Side-chain replacements in a minibinder against a bacterial RCK domain

The site on the RCK N-terminal domain-containing protein from a Bacillota bacterium posed a problem of mixed chemistry. Its mostly helical surface presented aliphatic and aromatic side chains alongside amides, hydroxyls and charges of both signs, so a binder had to cover nonpolar groups while accommodating polar neighbours that would otherwise be hydrated.

Target sequence: MAIRNKILIIGAGRLGSIIADRASSRGENVIVLDEKDSSFRKLDEAFTGFKVTGDATDITLLKQDCYIDSVEEVVIVTGNDNTNLFLAHLCAIIFKIPKVYVRFDDPDKDILINGVPNVKAVYPSDLSANKFFQIEAEGNK

Starting minibinder, 84 residues: MIKELEEAVKKKDKEALKEKIEEAKKILKDFAEENKDDKRKQKKIAVIKSQLDFLAKNIKKGFDKEEAKEKQKIIEFIIFLMKQ

Modelled complex:
């Protein structure tokens, strides 16, 4: 029996809660962290992971409550780009997590992660804008 | 007694981190002057400055020895990336 991937999801806003629900439904061992307990209301009733309330920049909380030393994959999707950049560096360089995925609204943040091989960024605003123009072009025909 | 010693160590580690951030800001300022005509480096400098300001602001909340040590390593790595 294979050991399931331990995934830490930092940020339980709309994007983070969707990712947490999907990871849980795939059978991943999920921990979701948000600074507000009320954010977890967005999680599906079928969600089976662990919920941690606290400050993601608190290294003691990451170690003791999120078990970050044993995390294989981290998804960093808070609403603050500077928080996300710090966490990406912390997770990749200090904790040496093999797979670090990070959200940025500002693509200029990419400048400080291109040199970090285990970090990959996602730009939701760019993705959404691309989809809007794709739909617009289809509707004009 | 032991608690008093631990709190004194935390205060010194916090001040050391503040000094490291100020040192990094000075290095960044010098690098910005040396490269004022390089558009790509100016963008990198702006991102680094924003991150250093974030780290300085973050010190004021819940501080411990491990936080200071790890944040200093990240600052050094950021400065290393700047010089590439």
């Amino acid at each position: 029996m294979a050991i399931r991937n331990k995934i830490l999801i930092i940020g339980a806003g709309r994007l983070g809660s969707i990712i947490a629900d999907r990871a849980s439904s795939r059978g991943e061992n999920v921990i979701v962290l948000d600074e507000k307990d009320s954010s977890f209301r967005k999680l599906d009733e079928a969600f089976t992971g662990f919920k941690v309330t606290g400050d993601a920049t608190d290294i003691t909380l990451l170690k003791q409550d999120c078990y970050i030393d044993s995390v294989e994959e981290v998804v960093i999707v808070t609403g603050n780009d500077n928080t996300n950049l710090f966490l990406a560096h912390l997770c990749a360089i200090i904790f040496k997590i093999p797979k670090v995925y990070v959200r940025f609204d500002d693509p200029d943040k990419d400048i400080l992660i291109n040199g970090v091989p285990n970090v990959k960024a996602v730009y939701p605003s760019d993705l959404s804008a691309n989809k809007f123009f794709q739909i617009e072009a289809e509707g004009n025909k | 007694m032991i608690k008093e010693l631990e709190e004194a160590v935390k205060k010194k580690d916090k001040e050391a981190l503040k000094e490291k951030i100020e040192e990094a800001k000075k290095i960044l300022k010098d690098f910005a002057e040396e490269n004022k005509d390089d558009k790509r480096k100016q963008k990198k400098i702006a991102v680094i400055k924003s991150q250093l300001d974030f780290l300085a602001k973050n010190i004021k909340k819940g501080f411990d020895k491990e936080e200071a040590k790890e944040k200093q390593k990240i600052i050094e790595f950021i400065i290393f990336l700047m010089k590439q």

All structures and outcomes described here came from computed models of the complex, and none was measured. The starting binder met the target through its second and third helices and the loop between them. At each step, a script made one or more replacements in the incumbent, the best design up to that point.

Step 1 combined p.Val47Phe, p.Glu67Lys, p.Ile74Asn and p.Ile78Leu. On the target, Val47 had contacted Asp108, Lys109 and Leu112, Glu67 had rested against Ile59, Ile74 had covered Phe86, His89, Leu90 and Ile94, and Ile78 had only grazed His89. The variant came out far behind in the prediction, with no reliable binding geometry. Placing a polar amide against a largely nonpolar patch at position 74 was a plausible cause, although the replacements could not be judged separately.

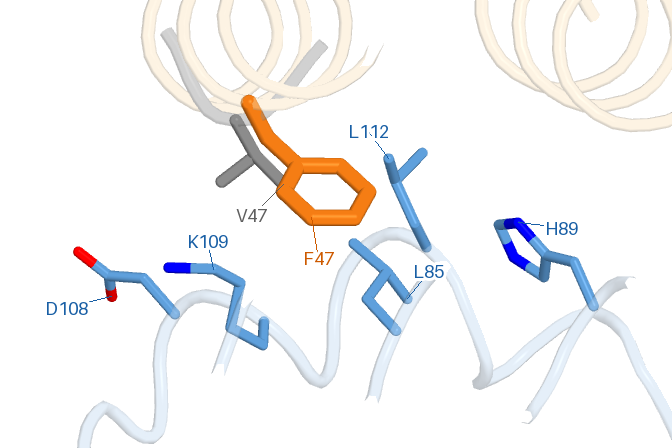
Binder replacement p.Val47Phe is overlaid on the earlier pose, with the old side chain in gray, the new one in orange, and target residues including Asp108, Lys109 and Leu112 in blue. In every panel, a dashed line is a polar contact in that particular model; the text follows the consensus of the predictions, so the two can differ.

Step 2 made p.Ile74Leu alone, changing the third-helix residue that lay against target Phe86, His89, Leu90 and Ile94. This was predicted to be very harmful, and the binder could no longer be placed with confidence. Because leucine and isoleucine are similarly hydrophobic isomers, the result suggested that this patch was sensitive to where the side chain branched.

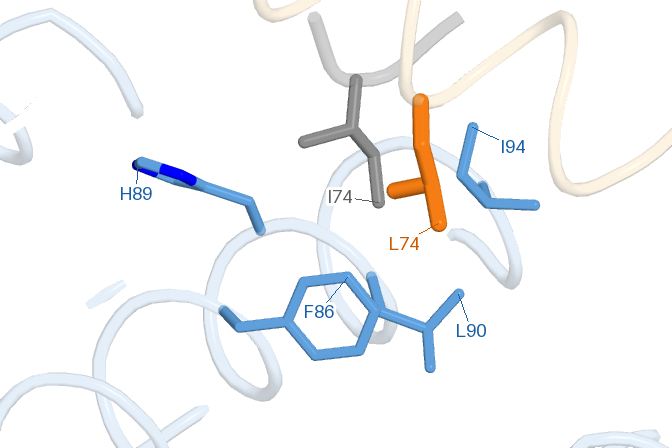
Binder replacement p.Ile74Leu is shown with target Phe86, His89, Leu90 and Ile94.

Step 3 introduced p.Ile27Leu, p.Lys39Glu, p.Val47Ile and p.Gln51Phe. Binder Ile27 and Lys39 had no persistent target contact, Val47 lay against target Asp108, Lys109 and Leu112, and Gln51 touched target Leu85 while hydrogen bonding to the backbone of target Asn82. The result was expected to be a much weaker binder, and its orientation was uncertain. Phenylalanine cannot supply the glutamine's hydrogen bond, which may have contributed.

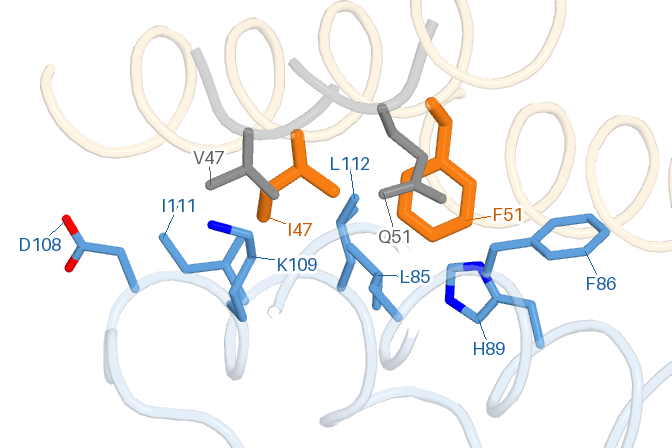
Replacements p.Gln51Phe and p.Val47Ile are overlaid on the earlier pose near target Leu85, Phe86, Asp108 and Leu112.

In step 4, p.Leu81Phe altered a residue near the end of the third helix that had touched target Leu112. The prediction put this variant far behind and gave no dependable complex. The rigid ring may have been too bulky for the space, but there were no contacts against which to check that idea.

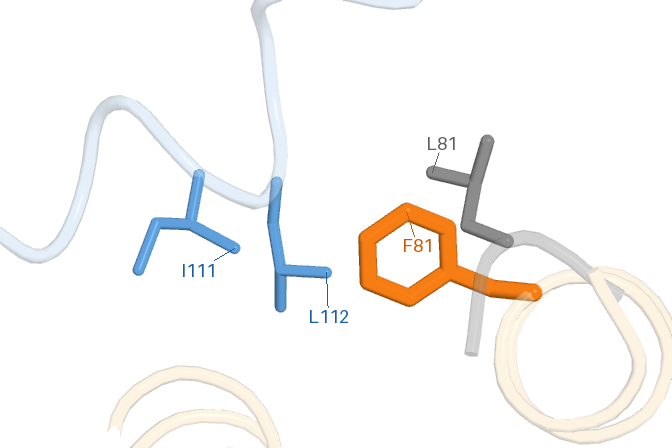
Replacement p.Leu81Phe is overlaid on the earlier pose beside target Ile111 and Leu112.

Step 5 tested p.Leu55Lys in the second helix, where leucine had leaned on target Phe86. It was predicted to be strongly harmful, leaving no well-defined binding mode. A likely explanation was the cost of stripping water from a charged amine at a nonpolar contact.

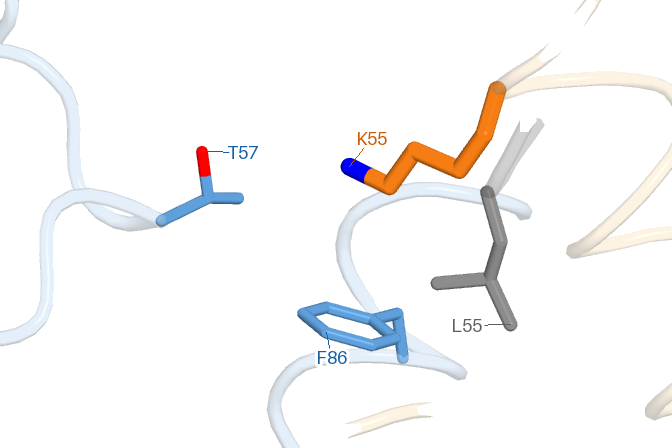
Replacement p.Leu55Lys is shown with target Thr57 and Phe86.

Step 6 brought together p.Ile48Met, p.Gln51Ala, p.Glu66Ser and p.Glu70Asp. The target partners had been Leu112 for Ile48, Asn82 and Leu85 for Gln51, Lys63 for Glu66 through a salt bridge, and Ile59 and Ile94 for Glu70. This combination fell far behind in the prediction and could not be positioned reliably. Shortening several interface side chains probably removed both packing and polar interactions, though no single replacement could be blamed.

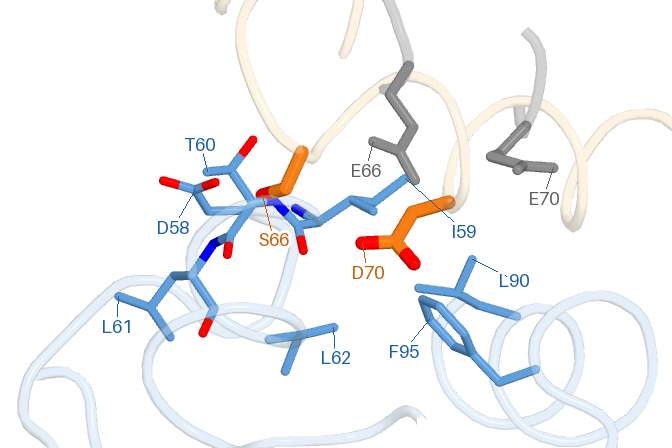
Replacements p.Glu70Asp and p.Glu66Ser are overlaid on the earlier pose near target Asp58, Ile59, Thr60 and Leu90.

Step 7 applied p.Asp64Lys to the starting design, which was still the incumbent. This loop aspartate had hydrogen bonded to target Thr60 while sitting close to the negative charge of target Asp58. The variant was expected to be a much stronger binder and became the incumbent. Lys64 formed a salt bridge with Asp58, so the benefit probably came from turning repulsion into attraction. Elsewhere, binder Gln51 and Glu66 gained hydrogen bonds to target Asn82 and Thr60, respectively, and binder Phe77 reached target His89, while Glu66 lost its salt bridge to target Lys63.

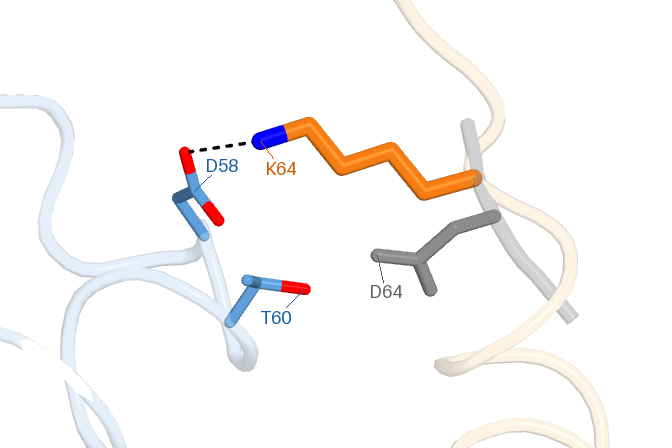
Replacement p.Asp64Lys is shown with target Asp58 and Thr60.

Step 8 made p.Gln72Asp at a third-helix position with no lasting target contact. The replacement was predicted to be very harmful. Aspartate made no steady contact either, yet binder Gln51 lost its added hydrogen bond to target Asn82, and binder Ile74 parted from target His89. Direct contacts did not explain this result, though aspartate's low helix propensity may have disturbed the helix.

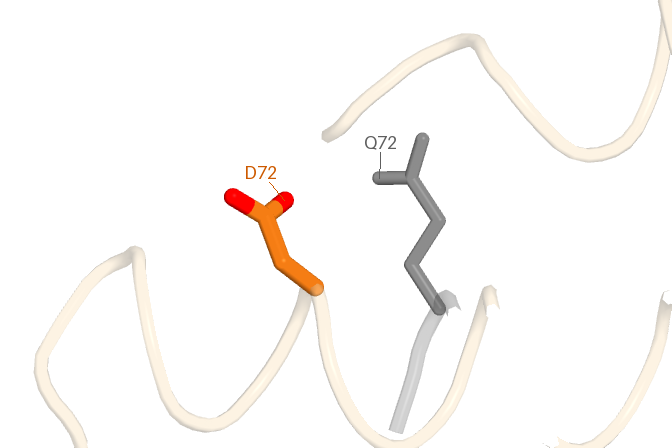
Replacement p.Gln72Asp is shown with no target residue near enough to draw.

In step 9, p.Arg40Tyr changed a second-helix residue that had not consistently touched the target. The variant came out ahead in the prediction and was carried forward, with Lys64 retained. Tyr40 rested against target Ile111, suggesting that its ring extended the nonpolar surface covered at this end of the interface.

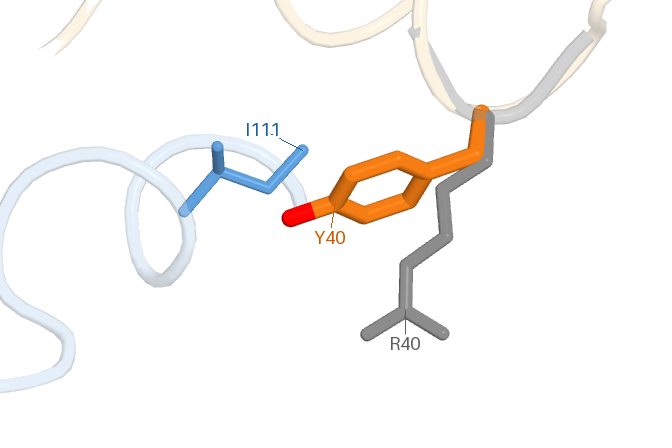
Replacement p.Arg40Tyr is shown with target Ile111.

Step 10 combined p.Val47Leu, p.Ser50Glu, p.Lys60Glu and p.Glu67Asp. Val47 had touched target Asp108, Lys109 and Leu112, Ser50 had hydrogen bonded to target Asn82, and Lys60 had no regular partner. Glu67, near the like charge of target Asp58, had rested on target Ile59 and hydrogen bonded to the backbones of Ile59 and Thr60 and to the Thr60 side chain. The set was predicted to be helpful, and all four replacements entered the incumbent.

Leu47 added target Ile111 to the valine's contacts. Glu50 kept the hydrogen bond to Asn82, lay against that residue and formed a salt bridge with target Lys109. Asp67 reproduced the glutamate's interactions, and Glu60 remained without a partner. Binder Lys43 engaged target Asp108 and Ile111, and binder Lys64 settled against Asp58, whereas binder Glu70 and Leu81 lost touch with target Ile94 and Leu112, respectively. Fuller packing at position 47 and the charge pair at position 50 were plausible contributors, but neither was tested alone.

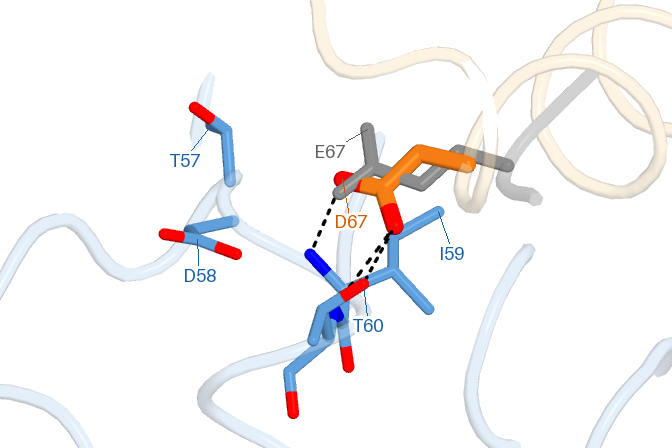
Replacement p.Glu67Asp is shown with target Thr57, Asp58, Ile59 and Thr60.

Step 11 comprised p.Lys43Ile, p.Phe54Met, p.Glu70Lys and p.Phe77Tyr. Lys43 had paired with target Asp108 and touched Ile111, while Glu70 had paired with target Lys63 and touched Ile59. Phe54 had covered target Asn82 and Thr83, and Phe77 had covered target His89, Ile93 and Val116. A much weaker binder was expected, and no trustworthy arrangement emerged. Removing the charge that faced Asp108 and reversing the one that faced Lys63 could account for this, but so could the changes to the phenylalanines.

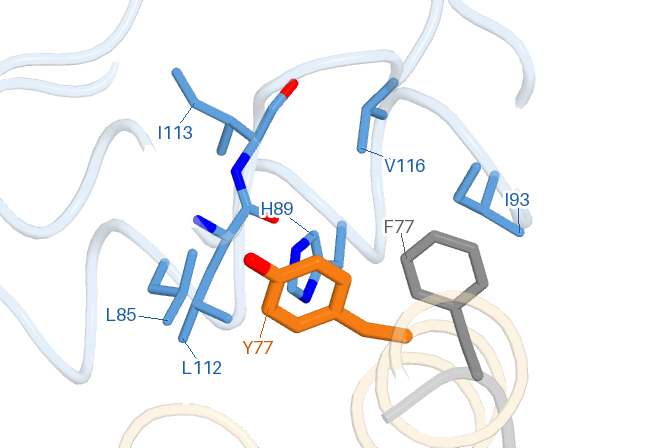
Replacement p.Phe77Tyr is overlaid on the earlier pose near target His89, Ile93 and Val116.

Step 12 reversed a charge in the first helix with p.Glu15Lys, at a residue lacking any steady target contact. It was predicted to be harmless but offered no clear gain, so the incumbent stood. Lys15 likewise found no partner on the target, which probably explained why its charge mattered little.

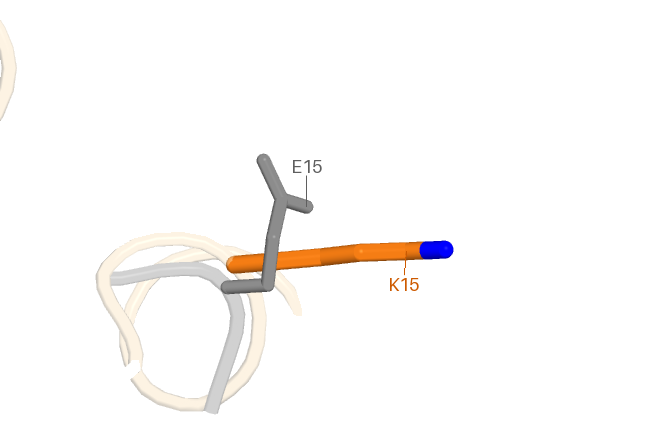
Replacement p.Glu15Lys is shown with no target residue within drawing range.

In step 13, p.Lys73Ile replaced a third-helix lysine that had lain against target Ile94. This variant came out far behind in the prediction. The binder shifted, bringing Ile73 onto target Ile59, Phe86 and Leu90. Binder Glu76 and Phe77 picked up contacts with target Ile94 and Leu85, but binder Lys69 approached the like charge of target Lys63. The hydrogen bond from binder Asn58 to target Thr57 disappeared, and binder Glu50 and Gln51 each lost an interaction with target Asn82. The added hydrophobic contact apparently came at the expense of the polar alignment.

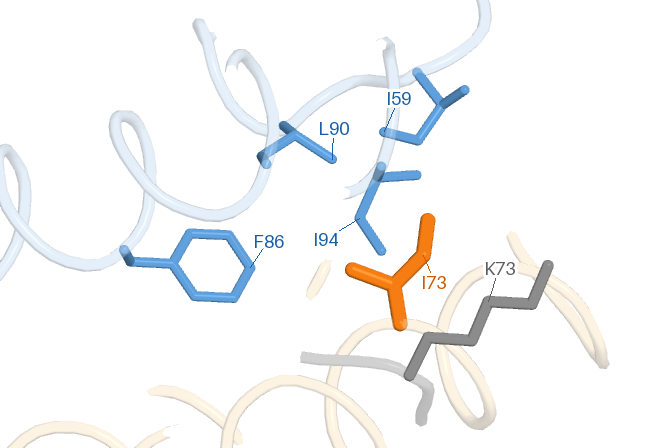
Replacement p.Lys73Ile is shown with target Ile59, Phe86, Leu90 and Ile94.

Step 14 made p.Glu66Gln in the third helix, where the glutamate by then only brushed target Thr60. The prediction was essentially unchanged, and the replacement was not adopted. Gln66 made the same marginal contact, suggesting that a negative charge was dispensable here.

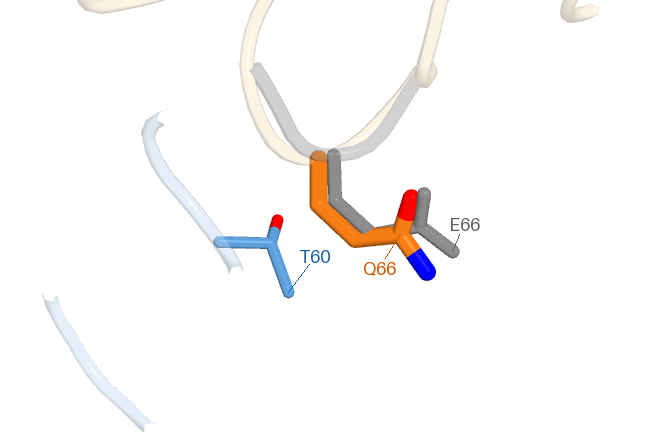
Replacement p.Glu66Gln is shown with target Thr60.

Step 15 tested p.Gln51Tyr alone. This second-helix glutamine had touched target Asn82 and Leu85 and hydrogen bonded to both the backbone and side chain of Asn82. The replacement was predicted to be severely harmful. Tyr51 instead contacted target Phe86 and His89 and hydrogen bonded to the histidine. Binder Leu47 and Leu55 separated from target Leu112 and Phe86, respectively, and binder Glu50 lost its hydrogen bond to Asn82. Glutamine's reach and amide group thus seemed well matched to Asn82, consistent with the earlier combinations containing phenylalanine or alanine here.

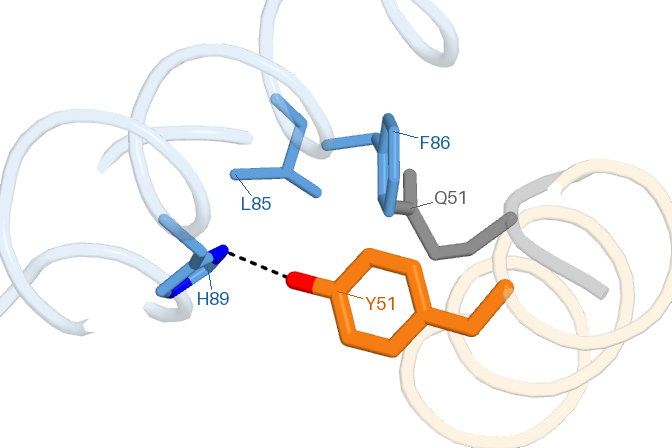
Replacement p.Gln51Tyr is shown with target Leu85, Phe86 and His89, with the old binder overlaid on the new pose.

In step 16, p.Lys12Ala trimmed a first-helix side chain that had no sustained contact with the target. The variant came out about level in the prediction, leaving the incumbent in place. Ala12 also stayed out of the interface, so the lysine probably contributed little to the modelled complex.

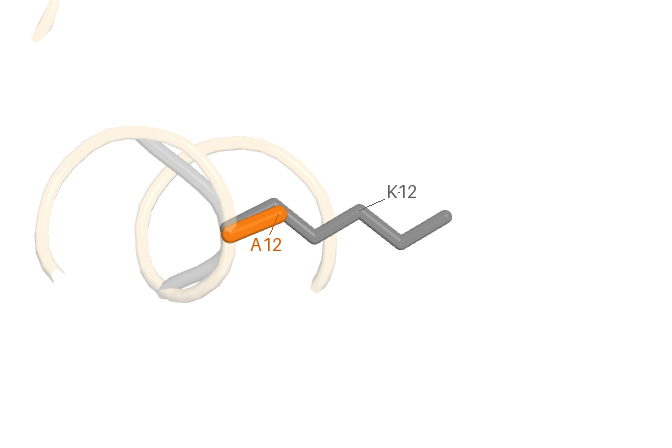
Replacement p.Lys12Ala is shown without target residues, none being close enough to include.

Step 17 introduced p.Asp67Asn. The aspartate had sat near target Asp58, touching target Ile59 and hydrogen bonding to its backbone and to both the backbone and side chain of target Thr60. The variant was expected to be a weaker binder. Asn67 kept the Ile59 packing and the Thr60 bonds but lost the bond to the Ile59 backbone, and binder Lys71 lost contact with Ile59. A carboxylate accepts hydrogen bonds through both oxygens, and that ability apparently outweighed any repulsion from Asp58.

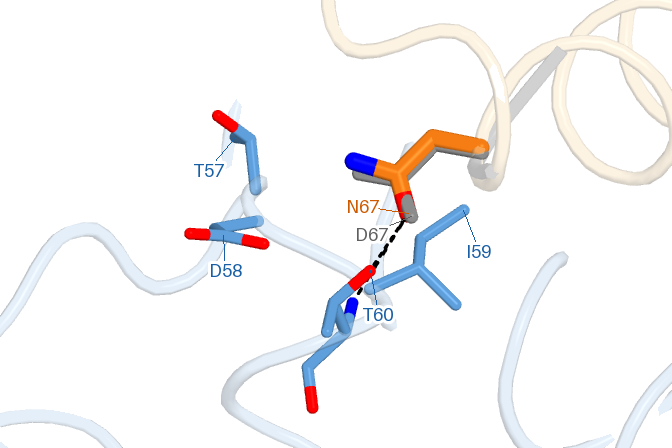
Replacement p.Asp67Asn is shown with target Thr57, Asp58, Ile59 and Thr60.

Step 18 made p.Lys71Gly, removing a third-helix side chain that had lain across target Ile59 and Phe86. The prediction placed it far behind the incumbent. Gly71 had no stable target contact. Binder Asn58 lost its hydrogen bond to target Thr57, and binder Asp67 lost its bond to the Ile59 backbone, although binder Leu81 regained target Leu112. Both the loss of lysine's aliphatic stem and the flexibility that glycine brings to a helix may have been responsible.

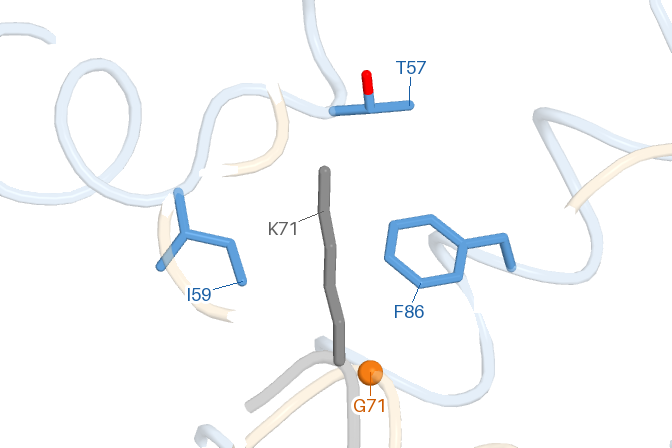
Replacement p.Lys71Gly is shown with target Thr57, Ile59 and Phe86.

The best design overall was the incumbent from step 10, carrying p.Arg40Tyr, p.Val47Leu, p.Ser50Glu, p.Lys60Glu, p.Asp64Lys and p.Glu67Asp. Its interface was modelled with confidence, and it was expected to be a much stronger binder than the starting design.

Final sequence: MIKELEEAVKKKDKEALKEKIEEAKKILKDFAEENKDDKYKQKKIALIKEQLDFLAKNIEKGFKKEDAKEKQKIIEFIIFLMKQ

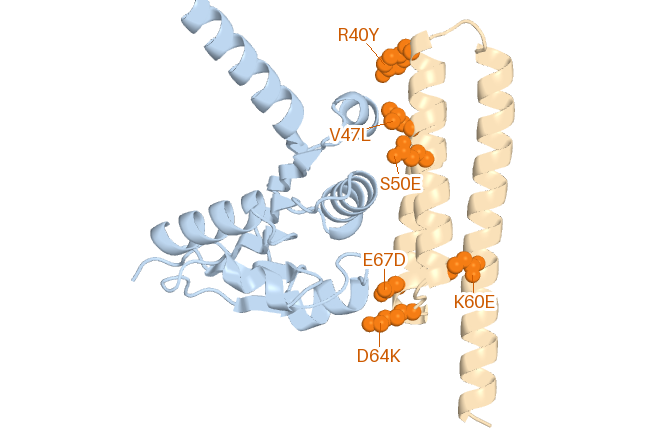
The whole final complex is shown with the target in pale blue, the binder in pale orange, and side chains that differ from the start as orange spheres.

The predictions favored closely fitted nonpolar contacts held in register by polar ones. Target Phe86 and its helical neighbours were covered by binder Ile74, Leu55, Phe77 and the stems of Lys71 and Lys73. The target patch at Ile111 and Leu112 suited an aromatic residue at binder position 40 and aliphatic residues at 47 and 48. Around target Asn82, the preferred design kept the amide of binder Gln51 and the ring of Phe54. The target segment from Thr57 to Thr60 favored a positive charge at binder position 64 and a carboxylate at 67, accompanied by the hydrogen bond from Asn58. Binder Lys43, Glu50 and Glu70 complemented target Asp108, Lys109 and Lys63, although their separate contributions remained unresolved.

The predictions disfavored an acid at binder position 64, a lysine at 55, aromatic bulk at 51 or 81, an isoleucine at 73, and even altered branching at 74. They also argued against glycine at 71 and aspartate at 72, both poor helix formers in the middle of the third helix, whereas the single replacements at positions 12, 15 and 66 made little computed difference.